Changing a nanobody against a fimbrial protein

The target is a fimbrial protein from Photobacterium leiognathi, possibly a single domain of it: MKKTSININFENCSESIESVKLKLSGNPDTIDSNTLLVNGDKYMGFSILFLTLDDEQLNLNGDAKVINFNDGKDKSITFSASLNQTTLDVSEGAFSARATFEVEYQ

The starting nanobody, numbered sequentially rather than by an antibody scheme: QVQLVESGGGSVQAGGSLRLSCAASGSTFPPKAWGWFRQAPGKEREGVAALNAFFGTTYYADSVKGRFTVSLDNAKNTVYLQMNSLKPEDTALYYCAAREQVSRGLLRPSAYDYWGQGTQVTVSA

Predicted starting complex, target first:
């Protein structure tokens, strides 16, 4: 399963802040509602699933999850997205998806 | 809600083999994680084998490595536990567990939302 990394850098953070709460929002998939609906000419048979670096699922429209800053001096977090097959057959073609990421310093 | 039904338990002599099955139903999509657990009388439930169905990764307790194999038949939505070279210490009630989301720590009971009622495995000396 191929993963795409998503990195967010935070500027002007207090050194005492070590983590954020991350909440994902968007249109849920009709079959796997914890994952993000992709938009195509018809239902594509897949959605987008988000993961922490430890391969823990980040549910769409769910409770915020604590994510520690990456190691190092820079205040940043990394998570990933993967295609999630929801039907036996998947459609080919162009698709788009939109999600909102909200963070709260801890 | 996901329902899990185990089968394949029974009595066997030490050195023998059994294959447990666990079929899932009542879900709109297949579970992304499966676990096999066991509980002997007077002991806590312990993780035996687990499968991350999203990445295809398997995990085993040290006590069963090389003897037990977990596998998944996606078409039947059924997970299996092949148990070879059985020992009297393997005697326990075996439970199937499932989770709908990708997770880590799959040998821990707390990773799972759905549980079967268990099937007894008895290994005689």
């Amino acid at each position: 399963m191929k993963k795409t990394s998503i990195n967010i850098n935070f500027e002007n953070c207090s050194e005492s802040i070590e983590s954020v709460k991350l909440k994902l929002s968007g249109n849920p998939d009709t079959i796997d509602s914890n994952t993000l609906l992709v938009n195509g000419d018809k239902y594509m048979g897949f959605s987008i699933l988000f993961l922490t670096l430890d391969d823990e699922q980040l549910n769409l429209n769910g409770d915020a999850k604590v994510i520690n800053f990456n190691d190092g001096k820079d205040k940043s977090i990394t998570f990933s997205a993967s295609l999630n097959q929801t039907t036996l057959d998947v459609s080919e073609g162009a698709f788009s998806a939109r999600a909102t990421f909200e963070v709260e310093y801890q | 809600q996901v329902q899990l039904v185990e089968s394949g338990g029974g009595s066997v002599q030490a050195g023998g083999s059994l294959r447990l099955s666990c079929a899932a139903s009542g879900s709109t999509f297949p579970p992304k994680a499966w676990g096999w657990f066991r509980q002997a009388p007077g002991k806590e439930r312990e993780g035996v084998a687990a499968l991350n169905a999203f990445f295809g990764t398997t995990y085993y307790a040290d006590s069963v490595k090389g003897r037990f194999t977990v596998s998944l038949d996606n078409a039947k939505n059924t997970v299996y536990l092949q148990m070879n070279s059985l020992k009297p210490e393997d005697t326990a009630l075996y439970y199937c567990a499932a989770r709908e989301q990708v997770s880590r720590g799959l040998l821990r009971p707390s990773a799972y939302d759905y549980w079967g009622q268990g099937t007894q495995v008895t290994v005689s000396a």

Every structure and outcome here is a computed prediction, not an experimental result.

The first mutant changes the binder's Arg104 to Asn. This CDR3 arginine packs and forms a salt bridge with the target's Asp54, while its backbone hydrogen-bonds to the target's Glu56. The predicted binding outlook is positive, and the mutant becomes the current lead. Asn104 keeps the backbone bond and hydrogen-bonds to both the side chain and backbone of Asp54. A short amide may suit this loop better than a long, flexible cation.

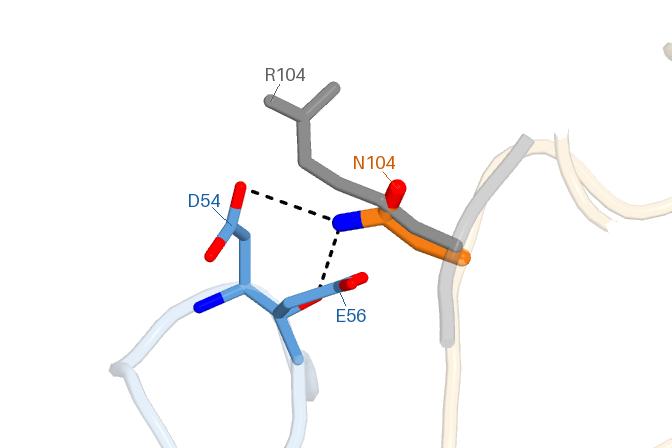
Arg104 to Asn beside the target's Asp54 and Glu56, with the old side chain gray, the new one orange and target residues blue. Throughout, dashed lines are the polar contacts of just the one model drawn; the description keeps to bonds found in a majority of the models.

The next mutant changes Phe54 to Tyr and Phe55 to Trp in CDR2, and Val102 to Gln in CDR3. On the target, Phe54 packs against Met1, Leu49, Ser82 and Asn84, and Phe55 against Met1, Lys3, Leu51 and Asp55. Val102 rests on the target's Leu49 and Leu51, its backbone hydrogen-bonded to Gln57. Predicted affinity is severely compromised, and the current lead stays. No reliable complex emerges. Added bulk and polarity may disturb the nonpolar packing, though no single change can be blamed.

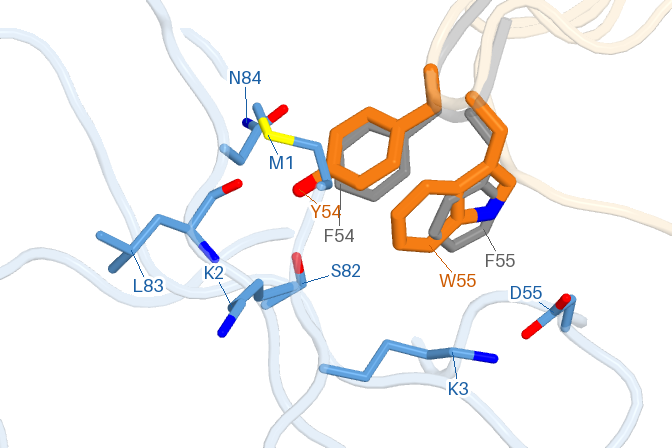
Phe54 to Tyr and Phe55 to Trp, overlaid on the earlier pose near the target's Met1, Lys3, Asp55, Ser82 and Asn84.

Thr28 to Ile is paired with Val102 to Ser. Thr28, in CDR1, hydrogen-bonds to the backbone of the target's Ile31 in the starting design but only grazes it in the current lead. Val102 covers the target's leucines. The changes seem to hurt predicted binding badly and are dropped. The binder's placement becomes uncertain, plausibly because serine cannot replace valine's nonpolar contact.

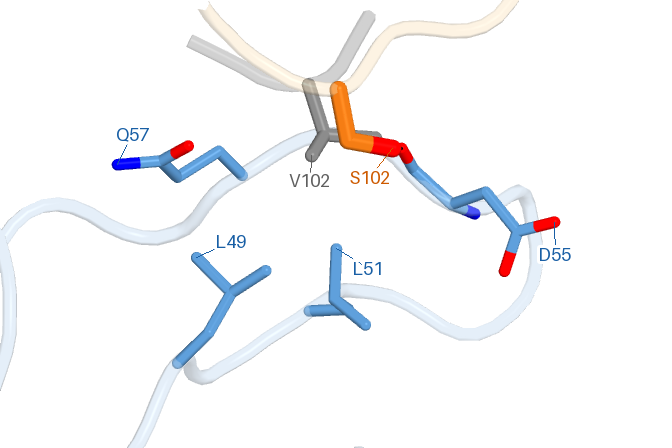
Val102 to Ser among the target's Leu49, Leu51, Asp55 and Gln57.

Thr28 to Asp alters that lightly touching CDR1 position alone. The predicted outlook is negative, so threonine stays. Asp28 makes no lasting contact with the target. A carboxylate may be unwelcome near the target's nonpolar Ile31 and acidic Asp32, but the contacts do not establish this.

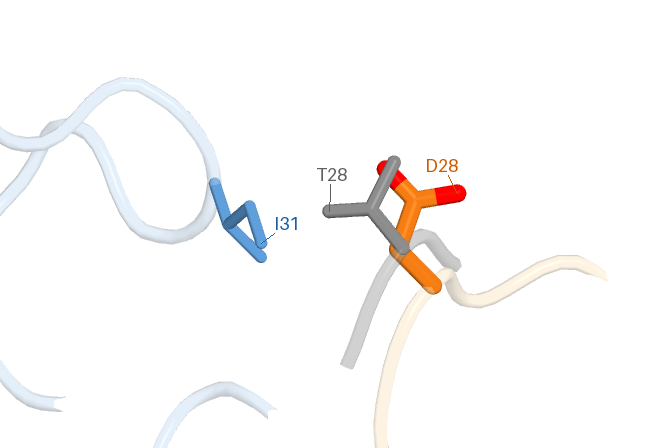
Thr28 to Asp beside the target's Ile31.

Phe54 to Lys replaces the ring lying against the target's Met1, Leu49, Ser82 and Asn84. Computed affinity falls sharply, and the change is discarded. No dependable binding mode remains. Lysine probably gives up the ring's broad packing while bringing a charge to an uncharged patch.

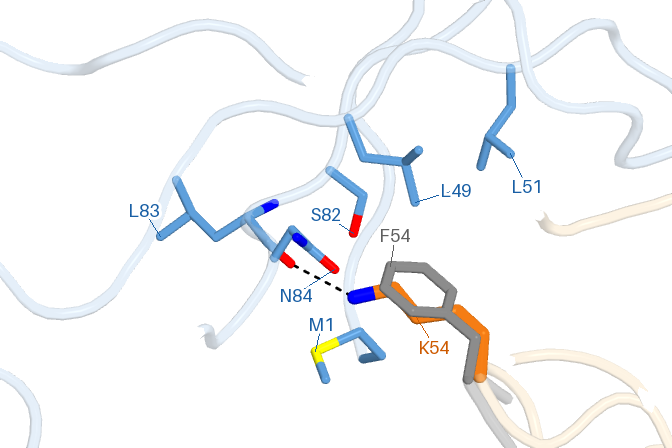
Phe54 to Lys among the target's Met1, Leu49, Leu51, Ser82 and Asn84.

Another mutant combines Thr28 to Ile, Phe55 to Glu and Ser103 to Glu. Thr28 brushes the target's Ile31, Phe55 packs between its Met1 and Asp55, and Ser103, in CDR3, hydrogen-bonds to its Glu56. In the model these changes hurt greatly, and none is kept. The complex cannot be placed with confidence. The new carboxylates would face the target's Asp55 and Glu56, making repulsion a reasonable guess.

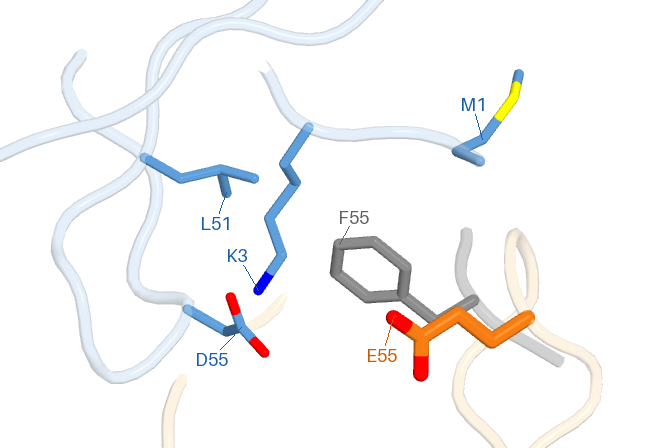
Phe55 to Glu, overlaid on the earlier pose near the target's Met1, Lys3, Leu51 and Asp55.

Phe55 to Tyr and Val102 to Leu modestly enlarge side chains that both touch the target's Leu51. The predicted outlook is strongly negative, leaving the current lead in place. There is no trustworthy pose to inspect. Either the hydroxyl or the longer aliphatic chain might crowd the interface.

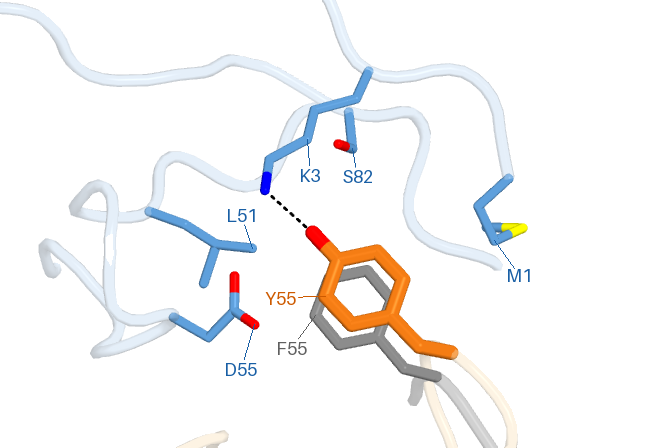
Phe55 to Tyr near the target's Met1, Lys3, Leu51, Asp55 and Ser82.

Lys32 to Asp comes with Phe55 to Leu and Ser103 to Asp. The binder's Lys32, in CDR1, forms a salt bridge with the target's Asp32 and packs on its Leu49. Phe55 lies against the target's Met1 and its neighbors, and Ser103 bonds to its Glu56. Expected affinity is heavily compromised, and the mutant is set aside. It finds no convincing fit, perhaps because both new aspartates would confront acidic target residues.

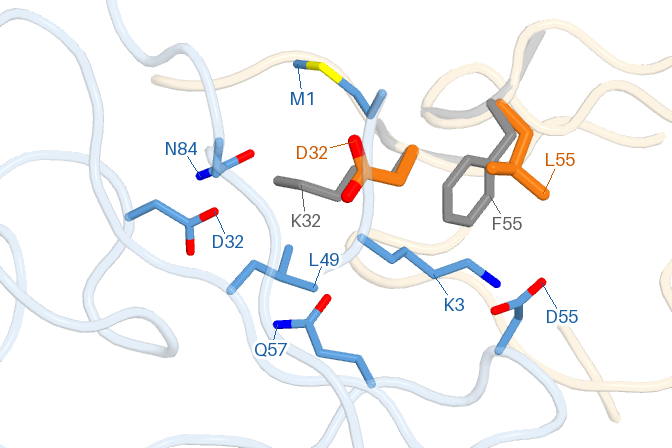
Phe55 to Leu and Lys32 to Asp, overlaid on the earlier pose near the target's Met1, Lys3, Asp32, Leu49 and Asp55.

Lys32 to Arg and Phe55 to Ile keep a positive charge opposite the target's Asp32 and a nonpolar group against its Met1. The pair seems to hurt predicted binding severely and is not carried forward. The docking is again unreliable. The larger guanidinium or isoleucine's branching near the backbone could be responsible, but their effects cannot be separated.

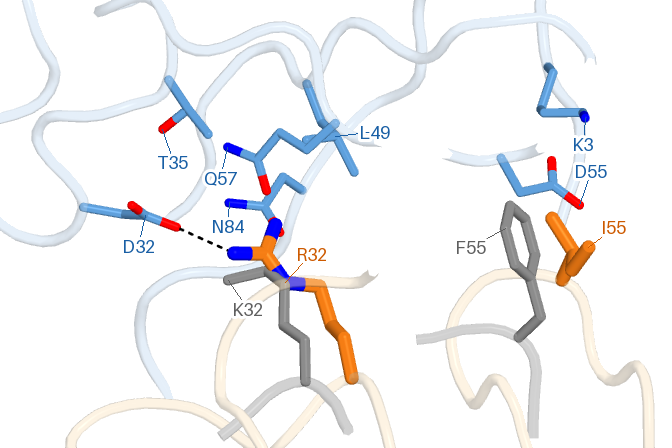
Lys32 to Arg and Phe55 to Ile near the target's Lys3, Asp32, Leu49, Asp55 and Asn84.

Gln101 to Thr and Ser103 to Gly shorten the CDR3 residues flanking Val102. Gln101 packs on the target's Gln57, and Ser103 hydrogen-bonds to its Glu56. The computed outlook is positive, and this mutant becomes the current lead. Thr101 still packs on Gln57, while Gly103 only skims the target's Asp55 and Glu56. The binder's Asn104 gains packing on Glu56, and its Lys32 loses contact with Leu49. Smaller residues may let the loop settle more comfortably, though the credit belongs to the pair.

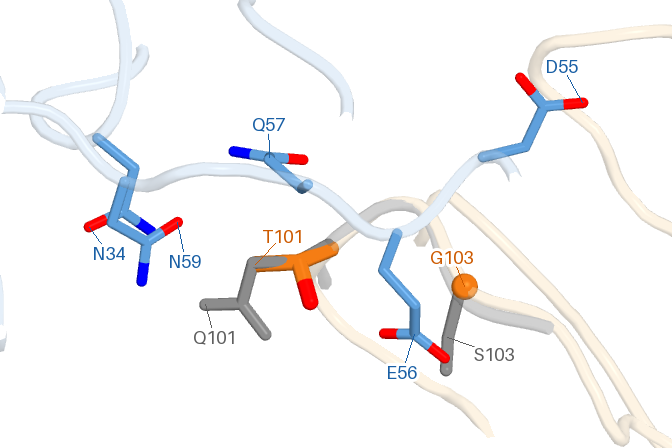
Gln101 to Thr and Ser103 to Gly beside the target's Asp55, Glu56 and Gln57.

Phe55 to Asn and Asn104 to Val alter the ring on the target's Met1 and Leu51 and the amide bonded to its Asp54. Predicted affinity is far lower, so the current lead stands. No credible complex forms in the model. Asparagine would offer less nonpolar packing, and valine's side chain cannot hydrogen-bond, so either could contribute.

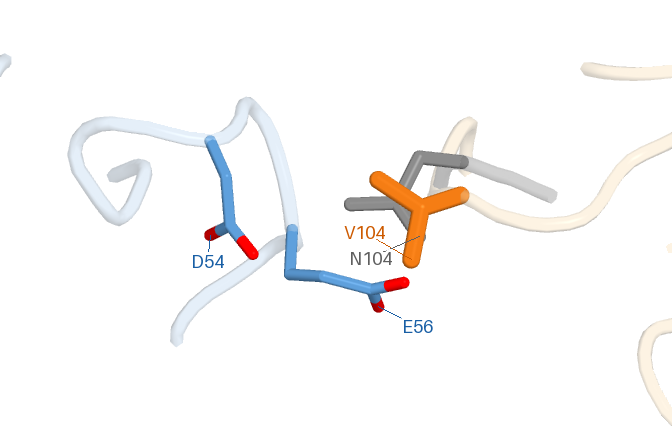
Asn104 to Val, overlaid on the earlier pose beside the target's Asp54 and Glu56.

The following mutant changes Pro30 to Arg, Val102 to Tyr and Asn104 to Leu. Pro30, in CDR1, has no persistent target contact, whereas Val102 sits on the target's leucines and Asn104 bonds to its Asp54. The changes appear very damaging to predicted binding and are dropped. The pose is unresolved. Crowding by tyrosine, loss of the amide and altered CDR1 shape are all possible causes.

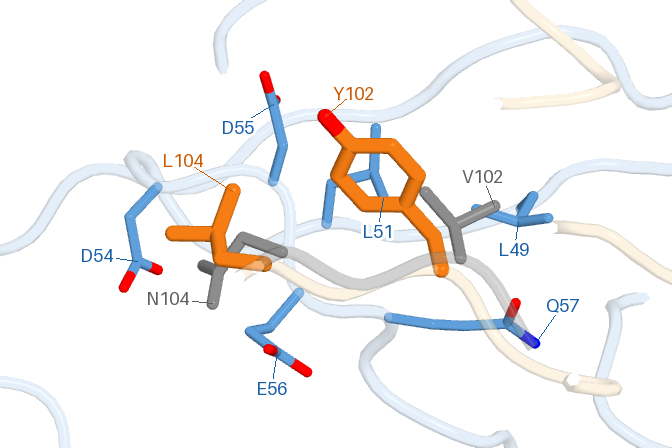
Val102 to Tyr and Asn104 to Leu, overlaid on the earlier pose near the target's Leu49, Leu51, Asp54, Glu56 and Gln57.

Thr28 to Ser, Phe29 to Val and Phe55 to Leu trim CDR1 and CDR2. On the target, Thr28 grazes Ile31, Phe29 now packs on Asp32 and Thr86, and Phe55 touches Met1, Lys3, Leu51 and Asp55. The predicted outlook is positive, making this the current lead. Ser28 still grazes Ile31, Val29 packs on Ile31 and Asp32, and Leu55 retains Met1 and Asp55. The binder's Lys32 loses a hydrogen bond to the target's Asn84. These contacts do not readily explain the gain, and no change earns it alone. Leucine is evidently tolerated at 55, which points toward the aspartates in the earlier Leu55 mutant.

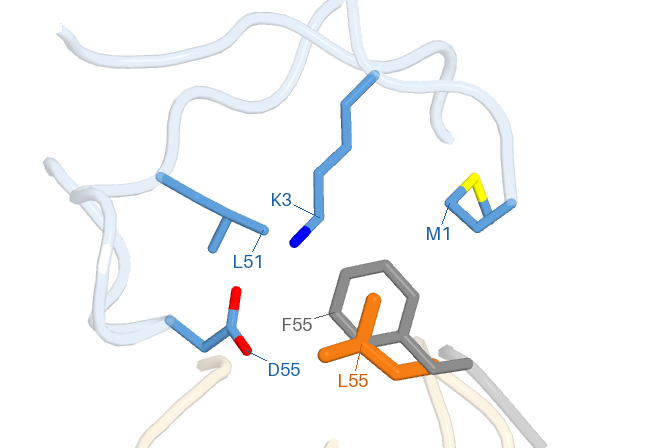
Phe55 to Leu beside the target's Met1, Lys3, Leu51 and Asp55.

Thr101 to Lys lengthens the side chain resting on the target's Gln57. Predicted affinity is essentially unaltered, and threonine is retained. Lys101 packs on the target's Asn34 and Gln57 and hydrogen-bonds to its Asn59, while the binder's Glu100 gains a hydrogen bond to Asn34. The new contacts may only repay the cost of ordering and partly desolvating a lysine.

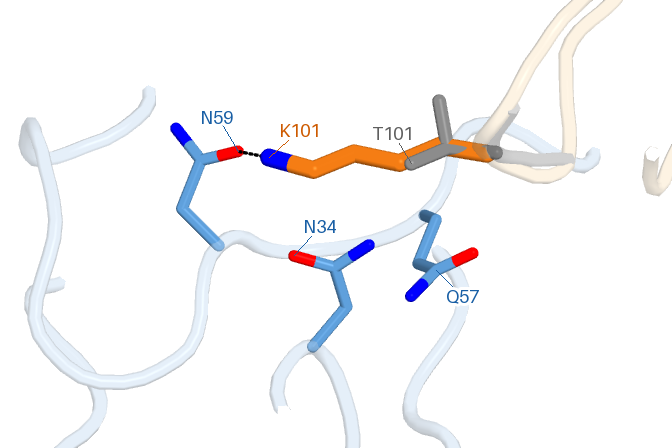
Thr101 to Lys beside the target's Asn34, Gln57 and Asn59.

Ser28 to Lys and Gly103 to Thr enlarge residues that lightly touch the target, at Ile31 and at Asp55 and Glu56 respectively. The changes seem to do little to predicted binding, and the current lead stays. Lys28 packs on Ile31 and hydrogen-bonds to the backbone of the target's Thr30. Thr103 bonds to Glu56, but the binder's Arg99 loses its salt bridge to that residue, and Asn104 its backbone bond. Gains and losses may cancel.

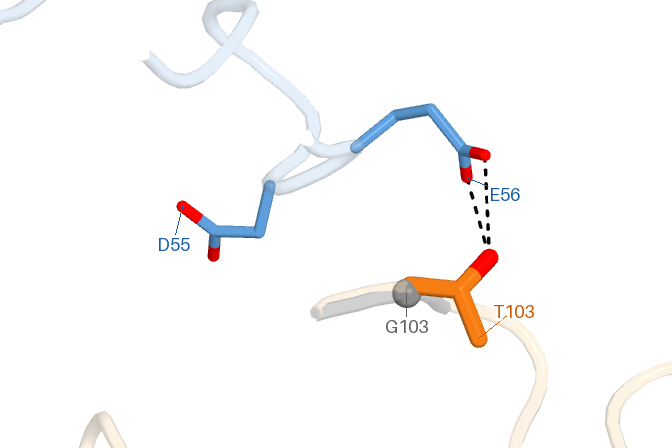
Gly103 to Thr beside the target's Asp55 and Glu56.

Val102 to Met and Asn104 to Leu place longer nonpolar chains at the contacts with the target's leucines and its Asp54. The modelled outlook is strongly negative, and neither change is kept. No pose is well supported. Methionine may fit poorly, and leucine cannot reproduce the amide's hydrogen bonds.

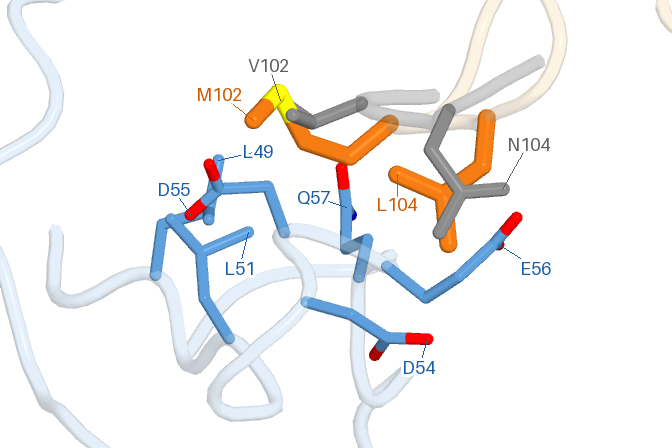
Val102 to Met and Asn104 to Leu, overlaid on the earlier pose near the target's Leu49, Leu51, Asp54, Glu56 and Gln57.

Val102 to Leu, alone, adds one carbon to the residue that packs on the target's Leu49 and Leu51 and pairs its backbone with Gln57. Predicted affinity is severely compromised, so valine stays. Even this conservative change leaves no reliable complex. Valine's compact, branched shape probably allows side-chain packing and backbone pairing together, consistent with the poor showing of every mutant that replaces it.

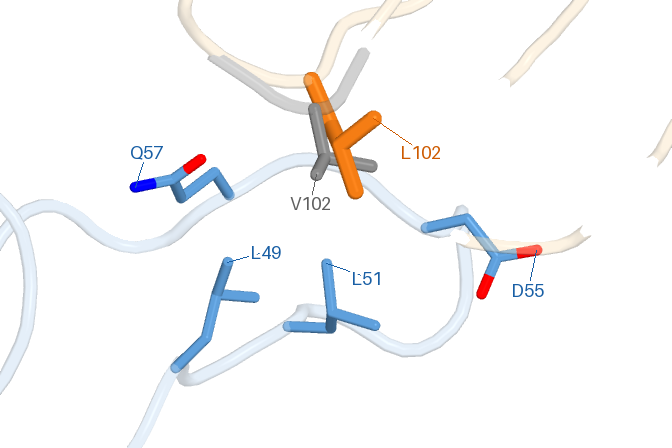
Val102 to Leu among the target's Leu49, Leu51, Asp55 and Gln57.

The best design overall carries Thr28 to Ser, Phe29 to Val, Phe55 to Leu, Gln101 to Thr, Ser103 to Gly and Arg104 to Asn. It is predicted to bind far better than the start, with a confidently modelled interface.

Its sequence is: QVQLVESGGGSVQAGGSLRLSCAASGSSVPPKAWGWFRQAPGKEREGVAALNAFLGTTYYADSVKGRFTVSLDNAKNTVYLQMNSLKPEDTALYYCAARETVGNGLLRPSAYDYWGQGTQVTVSA

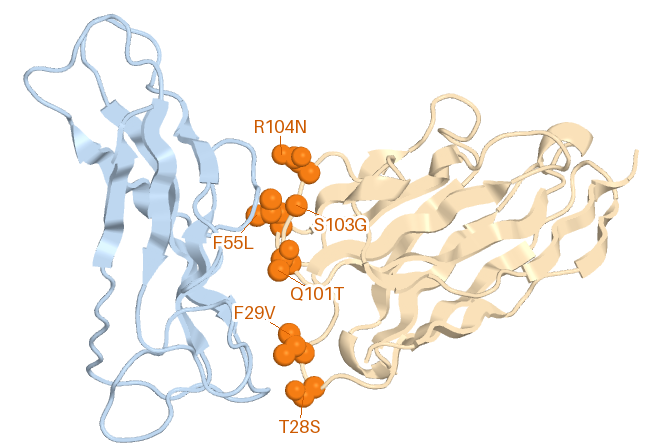
The final complex, with the target pale blue, the binder pale orange and side chains that differ from the start as orange spheres.

The predictions favor a closely fitted nonpolar center, with the binder's Phe54 and Val102 on the target's Leu49 and Leu51, and the Val102 backbone paired with Gln57. Lysine at 54 or leucine at 102 is enough to lose the modelled fit. Beside this center, the favored residues are leucine at 55, against the target's Met1 and Asp55, and valine at 29, against its Ile31 and Asp32, though both were adopted as part of a group.

For the target's acidic loops, the predictions favor the binder's Lys32 opposite Asp32, Arg99 opposite Glu56, and the short amide of Asn104 at Asp54. Small residues suffice at binder positions 28, 101 and 103, where extra contacts bring no predicted gain. Aspartate at 28 is disfavored. Acids at 32, 55 or 103 and nonpolar residues at 104 also look best avoided, although that evidence comes only from combined changes.